Interviewer: The target is an HAD-IA family hydrolase from Enterobacterales, possibly one domain of it.

Target sequence: PYFFTTECVNEIKVLAMENLRHVKAIPGAIDFIKKIPSDRYAIVTSGAKKISMQSVVNAGLPVPDYMISAEDVTHGKPDPEPYLKAARMLGVNPDECLVFEDAESGIRSAQSAGMQVIVINHSCYSHVDNTLIQLPDYRNMTVTMGNKLIELNW

Starting minibinder: SSFADELEALLDSIDFKSEEDRESFRNVIELLRGVPDLTAEEFAEYVIAAAKKYGLKVSKEQAIKVYREMEKENQ

This is the structural model for those sequences.
């Protein structure tokens, strides 16, 4: 199998869970998020902060250190602002970020921010940029922690 | 401020394994501070839930003390 080698793995600081209601329905998502140190990712959602926090707790996800929600931005997805703000909170450059997205507006938001994107295409929508890595879910995602790198394999 | 004092007291009461974990928990409390319309019970529930990722216990009463100071400063 092919491995995705990423030199920016220590800098994977922005994880986009666009629709927190769906996180339980995506196989492997909760287990994957639990493997990433909480200071190395942010939740970026178009939803309201209180509802999103409720969804996190109800899903059994760890309470995140960082969340960008609708209240935190002037322009939401597909504008790059939400992801740029998340990168600033994490203290990283956009080119050091890897985004997991499942919605076209979020994919465009992350790309406009200059970030790498892995598309989670659980719902099989048809017009995703085919130059992007696409996975159906997180089940085969393995995480290996180094001193400064997070190595992801699928 | 009173919120700052109670937050530091809460953090000091917890035996964190590292300074990184202490700061991470601080970030969580600051995130919760920004969630609109939380009740004391909701805030305490989320603080207790957040402590679980460190294997730590936080009393509901201590979380509510932090909430009360947070609410006073929002006035």
């Amino acid at each position: 199998p092919y491995f995705f080698t990423t030199e920016c793995v220590n800098e994977i600081k922005v994880l986009a869970m666009e629709n927190l209601r769906h996180v339980k329905a995506i196989p492997g998502a909760i287990d994957f998020i639990k493997k990433i140190p909480s200071d190395r990712y942010a939740i970026v959602t178009s939803g309201a902060k209180k509802i999103s926090m409720q969804s996190v707790v109800n899903a059994g996800l760890p309470v995140p250190d960082y969340m960008i929600s609708a209240e935190d931005v002037t322009h939401g997805k597909p504008d790059p602002e939400p992801y740029l703000k998340a990168a600033r909170m994490l203290g990283v450059n956009p080119d050091e970020c890897l985004v997991f997205e499942d919605a076209e507006s979020g994919i465009r938001s992350a790309q406009s921010a200059g970030m790498q994107v892995i598309v989670i295409n659980h719902s099989c929508y048809s017009h995703v940029d085919n130059t992007l890595i696409q996975l159906p879910d997180y089940r085969n995602m393995t995480v290996t922690m180094g001193n400064k790198l997070i190595e992801l394999n699928w | 401020s009173s919120f700052a004092d109670e937050l530091e007291a809460l953090l000091d009461s917890i035996d964190f394994k590292s300074e990184e974990d202490r700061e991470s928990f601080r970030n969580v409390i600051e995130l919760l501070r920004g969630v609109p319309d939380l009740t004391a019970e909701e805030f305490a529930e989320y603080v207790i839930a957040a402590a679980k990722k460190y294997g730590l216990k936080v009393s509901k009463e201590q979380a509510i003390k932090v909430y009360r100071e947070m609410e006073k400063e929002n006035q």

Designer: Every structure and binding outcome here is computed, not measured.

Interviewer: The first trial is L31E+E42D+K53V. What happens?

Designer: It is predicted to bind far worse, with no reliable placement on the target. Originally, binder Leu31 nestles among target Lys49, Met53, Pro64 and Met67, while binder Glu42 and Lys53 form salt bridges with target Lys50 and Asp65, respectively. Charging the leucine, shortening the acid and losing the lysine could each hurt. The starting design remains the incumbent, our best so far.

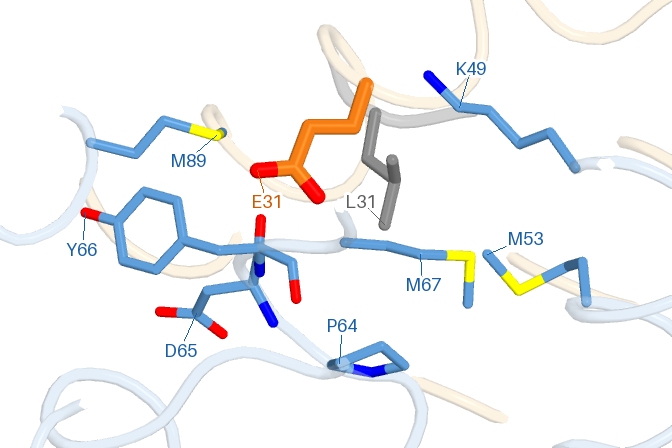
L31E overlaid on the earlier pose, with the old side chain gray, the new one orange, and target residues including Met53, Pro64 and Met67 blue. Here and below, any dashes link polar atoms that lie close in one sampled model; the discussion ignores those that don't recur across predictions.

Interviewer: How about V35I+E45Q+Y46F?

Designer: That comes out ahead in the prediction and becomes the incumbent. In the binder's loop, Ile35 keeps valine's contacts with target Lys49 and Lys50 and adds Met53. On helix 3, Phe46 keeps tyrosine's contacts with target Met53 and Val57 and adds Gln54, while Gln45 loses glutamate's faint touch on Val57. Binder Ala49 now meets that valine too. Fuller nonpolar packing may explain the gain, though no single swap can take credit.

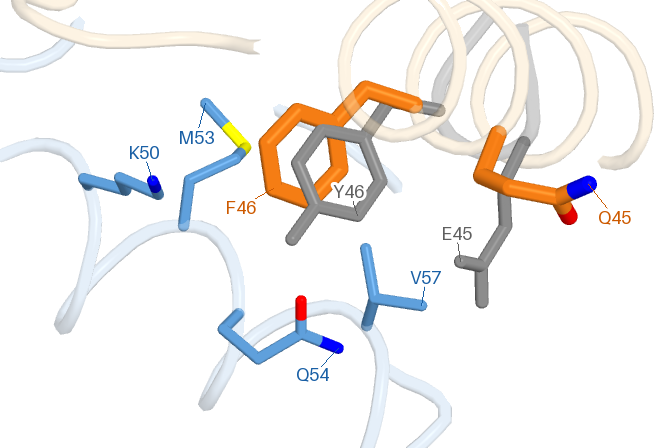
Y46F and E45Q beside target Lys50, Met53, Gln54 and Val57.

Interviewer: What does I35D do?

Designer: Predicted binding is far worse, and the binder finds no convincing pose. Aspartate might seem a match for target Lys49 and Lys50, but binder Ile35 probably uses their hydrocarbon stems, along with Met53. A short, charged side chain covers such a surface poorly.

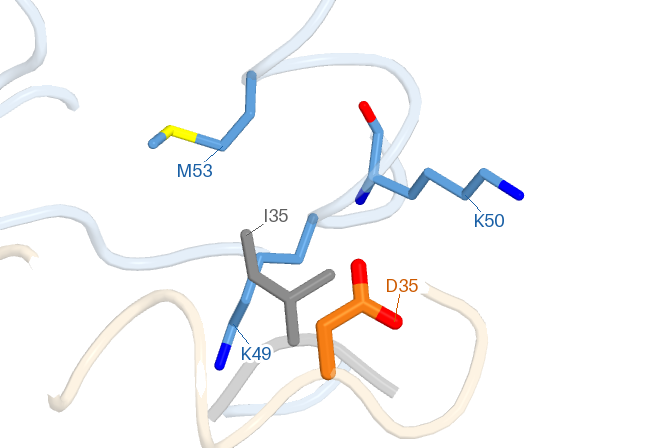
I35D with target Lys49, Lys50 and Met53.

Interviewer: And F46Y+A49K+Y54E, all on helix 3?

Designer: The trio falls far behind in the prediction, with no dependable pose. In the incumbent, binder Phe46 and Ala49 both touch target Val57, and binder Tyr54 only grazes target Ser38 and Asp65. Lysine might crowd the valine and glutamate might repel the aspartate, but their effects can't be separated.

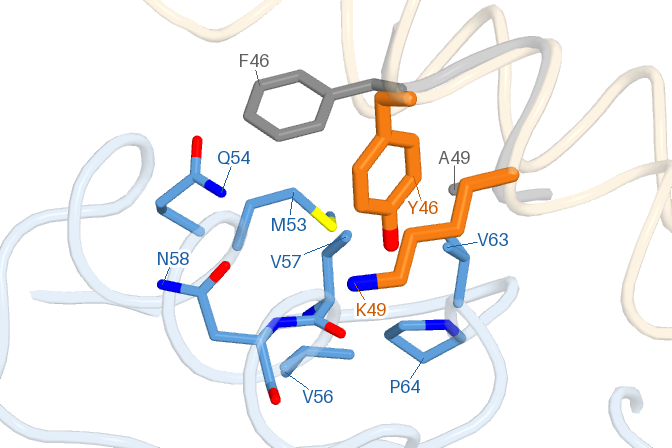
F46Y and A49K overlaid on the earlier pose, near target Met53, Gln54 and Val57.

Interviewer: What about E20R, on helix 2?

Designer: It is predicted to bind better and takes over as incumbent. Binder Glu20 has no lasting target contact, whereas Arg20 forms a salt bridge with target Asp39. Binder Lys53 also regains a hydrogen bond to target Ser38. The new charge pair apparently outweighs any repulsion from the target's nearby Arg40.

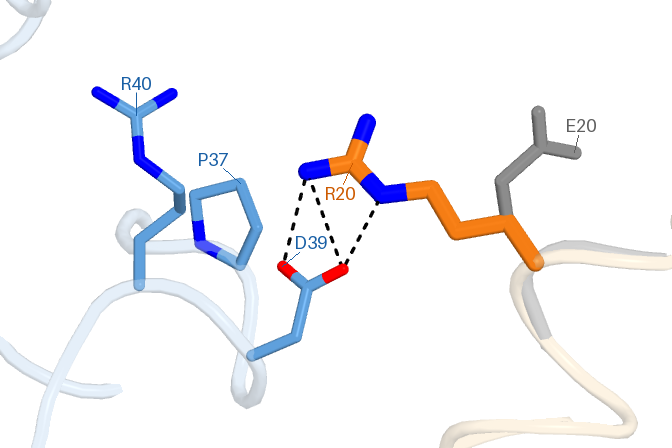
E20R with target Pro37, Asp39 and Arg40.

Interviewer: How does F46G fare?

Designer: Far behind in the prediction. The binder's ring lies against target Met53, Gln54 and Val57, and glycine holds none of them. Binder Leu32 also loses target Met53, and binder Lys53 loses target Pro62. The ring probably supports its neighbours, and glycine may loosen the helix too.

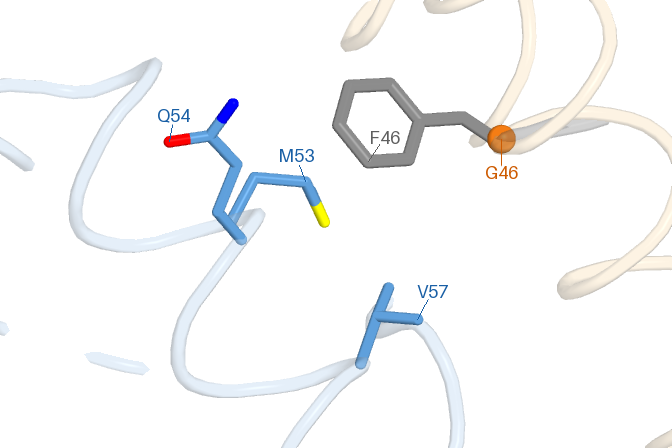
F46G beside target Met53, Gln54 and Val57.

Interviewer: Take L31D+E42Q+F46H.

Designer: The prediction puts it far behind, without a trustworthy pose. Binder Leu31 and Phe46, both touching target Met53, turn polar, and binder Glu42 loses the charge that pairs with target Lys50. Any of these could contribute.

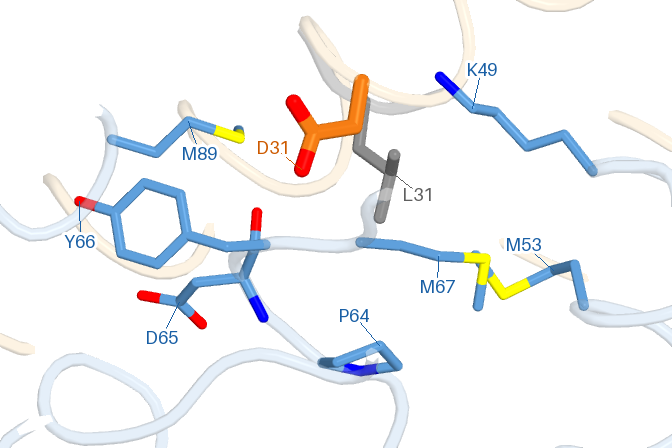
L31D overlaid on the earlier pose, near target Lys49, Met53, Pro64 and Met67.

Interviewer: What comes of V28N, on helix 2?

Designer: It is predicted to bind worse, so Val28 stays. That valine rests against target Val63 and Asp65. Asparagine still touches Val63 and adds hydrogen bonds to Asp65 and the backbones of Val63 and Pro64. However, binder Asn27 loses target Tyr66, and binder Lys53 loses its hydrogen bond to target Ser38. The new bonds may not repay those losses and the cost of stripping water from an amide.

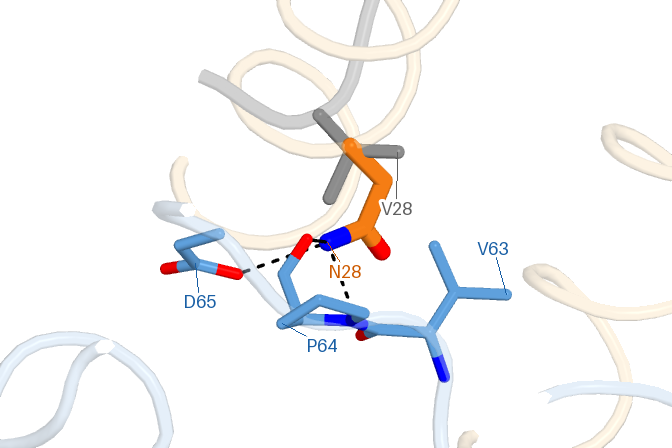
V28N with target Val63, Pro64 and Asp65.

Interviewer: And S24M+F46Y+K53S?

Designer: This combination is predicted to bind far worse. Binder Ser24 hydrogen-bonds to target Ser38 and Asp65, whereas methionine merely touches Asp39 and Asp65. Binder Lys53 bonds to target Ser38, Asp65 and the Val63 backbone, while serine keeps only its contact with Pro62. Binder Tyr46 misses target Gln54, and binder Asn27 lets go of target Asp65 and Tyr66. Although binder Tyr54 gains a hydrogen bond to target Ser38, dismantling this polar network seems the likely cost.

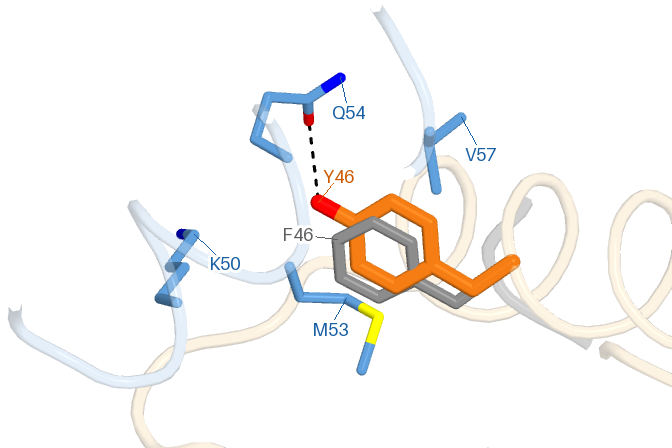
F46Y near target Lys50, Met53, Gln54 and Val57.

Interviewer: What about D37G, in the binder's loop?

Designer: Predicted binding is about the same, and the incumbent keeps Asp37. Both residues hydrogen-bond to target Lys50 through their backbone, which probably explains why the side chain matters little.

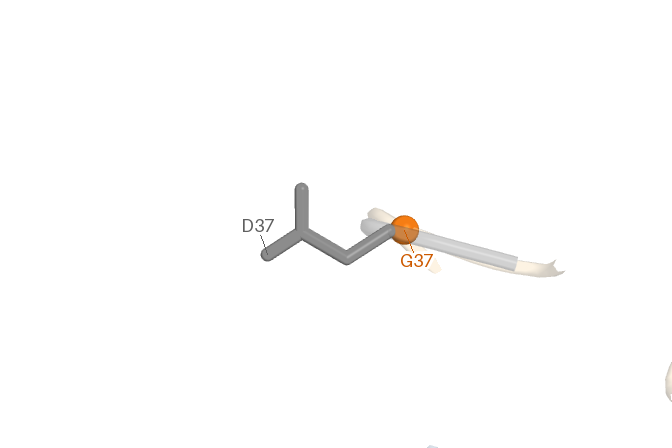
D37G, with no target residue close enough to be drawn.

Interviewer: Where does S24R+I35Q+K53H land?

Designer: Far behind in the prediction, with no credible docking. Arginine is much larger than binder Ser24, and histidine lacks the reach and dependable charge of binder Lys53, so both may disturb the bonds to target Ser38 and Asp65. Glutamine also replaces nonpolar binder Ile35 beside target Met53. The blame can't be divided.

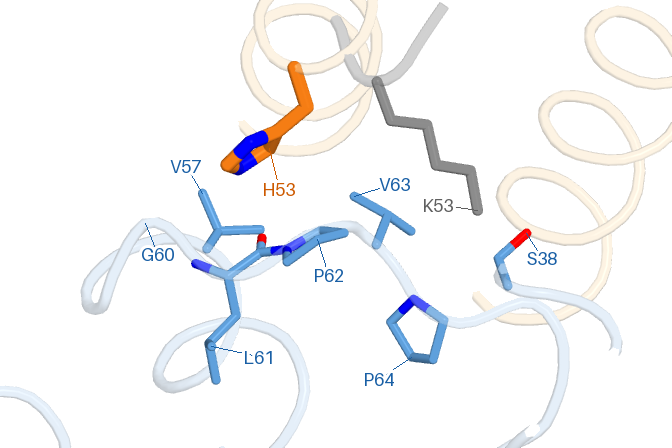
K53H near target Ser38, Pro62, Val63 and Pro64.

Interviewer: How about G34N+F46V+A50F?

Designer: Predicted binding gets far worse. Binder Asn34 only brushes target Lys49, as glycine does. Binder Val46 keeps target Met53 but trades Gln54 and Val57 for Val63, which binder Phe50 touches just as alanine does. Meanwhile, binder Val28, Leu31 and Leu32 lose target Asp65, Pro64 and Met53, respectively. Moving bulk along helix 3 may unseat helix 2.

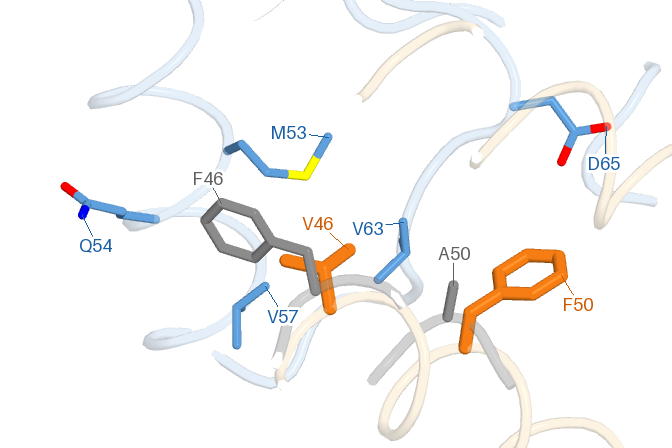
F46V and A50F with target Met53, Gln54, Val57 and Val63.

Interviewer: What does L31R do?

Designer: It comes out far behind in the prediction. The binder's arginine abandons leucine's target partners, Lys49, Met53, Pro64 and Met67, for Tyr66 and Met89. Binder Asn27 and Leu32 lose packing too, though binder Glu42 gains some against target Lys50. Every charged replacement so far accompanies a large predicted drop, suggesting that this pocket favors a nonpolar occupant.

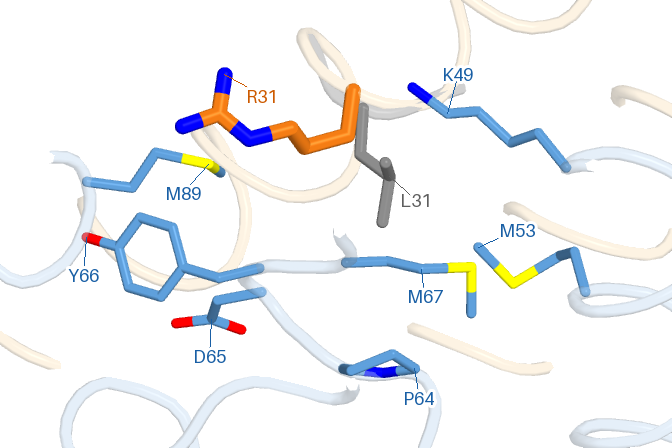
L31R among target Lys49, Met53, Pro64, Tyr66, Met67 and Met89.

Interviewer: And next door, L32W?

Designer: That is predicted to bind far worse, with no well-defined pose. Binder Leu32 touches target Met53. Tryptophan is also hydrophobic, but may be too bulky for the interface or the binder's own core.

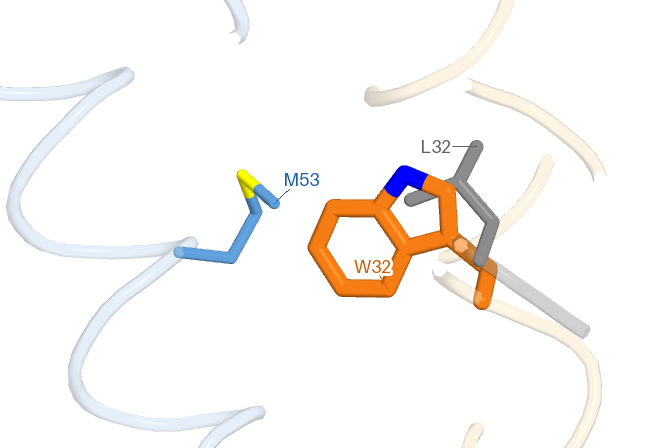
L32W beside target Met53.

Interviewer: What happens with I14L, in a binder loop?

Designer: It comes out ahead in the prediction and becomes the incumbent. Neither residue makes a lasting target contact, so contacts don't explain the gain. An effect on the binder's own packing is only a guess.

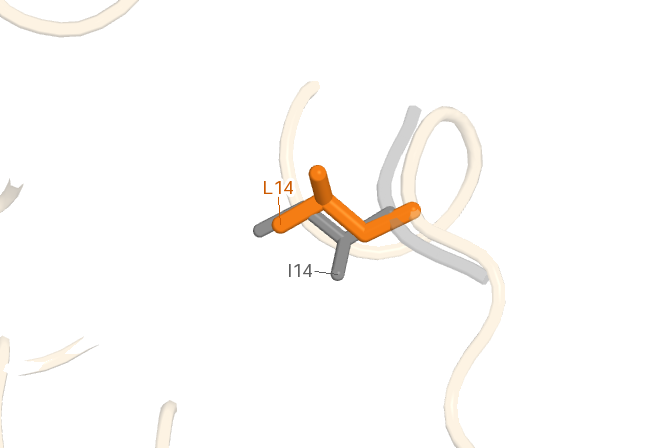
I14L, with no target residue near enough to be shown.

Interviewer: And E23Q, on helix 2?

Designer: The prediction is essentially level, so Glu23 stays. Neither side chain steadily engages the target. Binder Asn27 gains a hydrogen bond to target Asp65, and binder Glu42 gains packing against target Lys50, without a clear predicted benefit.

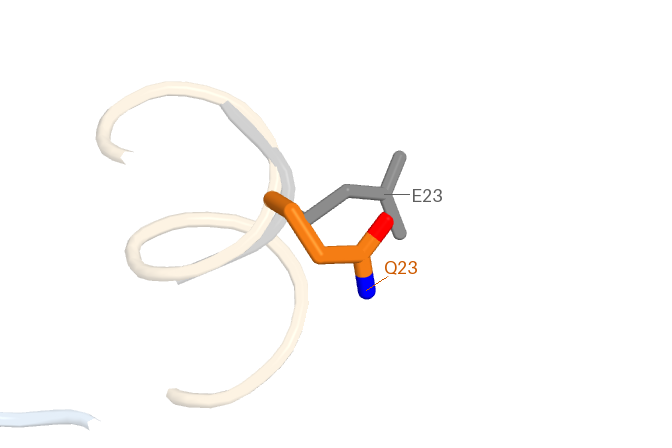
E23Q, with no target residue within drawing range.

Interviewer: Which design is best overall?

Designer: The incumbent carrying I14L+E20R+V35I+E45Q+Y46F. It is predicted to bind far better than the start, with a confidently modelled interface.

Final sequence: SSFADELEALLDSLDFKSERDRESFRNVIELLRGIPDLTAEEFAQFVIAAAKKYGLKVSKEQAIKVYREMEKENQ

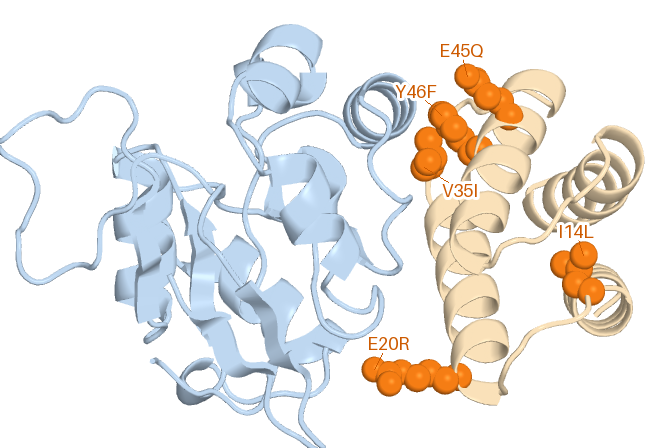
The final complex, with the target pale blue, the binder pale orange, and side chains differing from the start as orange spheres.

Interviewer: So what does this target want from a binder?

Designer: The predictions favor nonpolar cover around target Met53, supplied by binder Leu31, Leu32, Ile35 and Phe46. Nearby, small binder Ala49 and Ala50 meet target Val57 and Val63, and binder Val28 is preferred over asparagine.

Around that patch, they favor matched polar partners. Binder Arg20 pairs with target Asp39, binder Glu42 with target Lys50, and binder Ser24 and Lys53 with target Ser38 and Asp65, while binder Asn27 bonds to target Tyr66. Of these, only Arg20 is tested alone. Binder positions 23 and 37 tolerate the swaps tried, and Leu14 is favored for unclear reasons.

The predictions argue against charge at binder positions 31 and 35, tryptophan's bulk at 32, losing the ring at 46, and adding hydrogen bonds at the expense of existing contacts.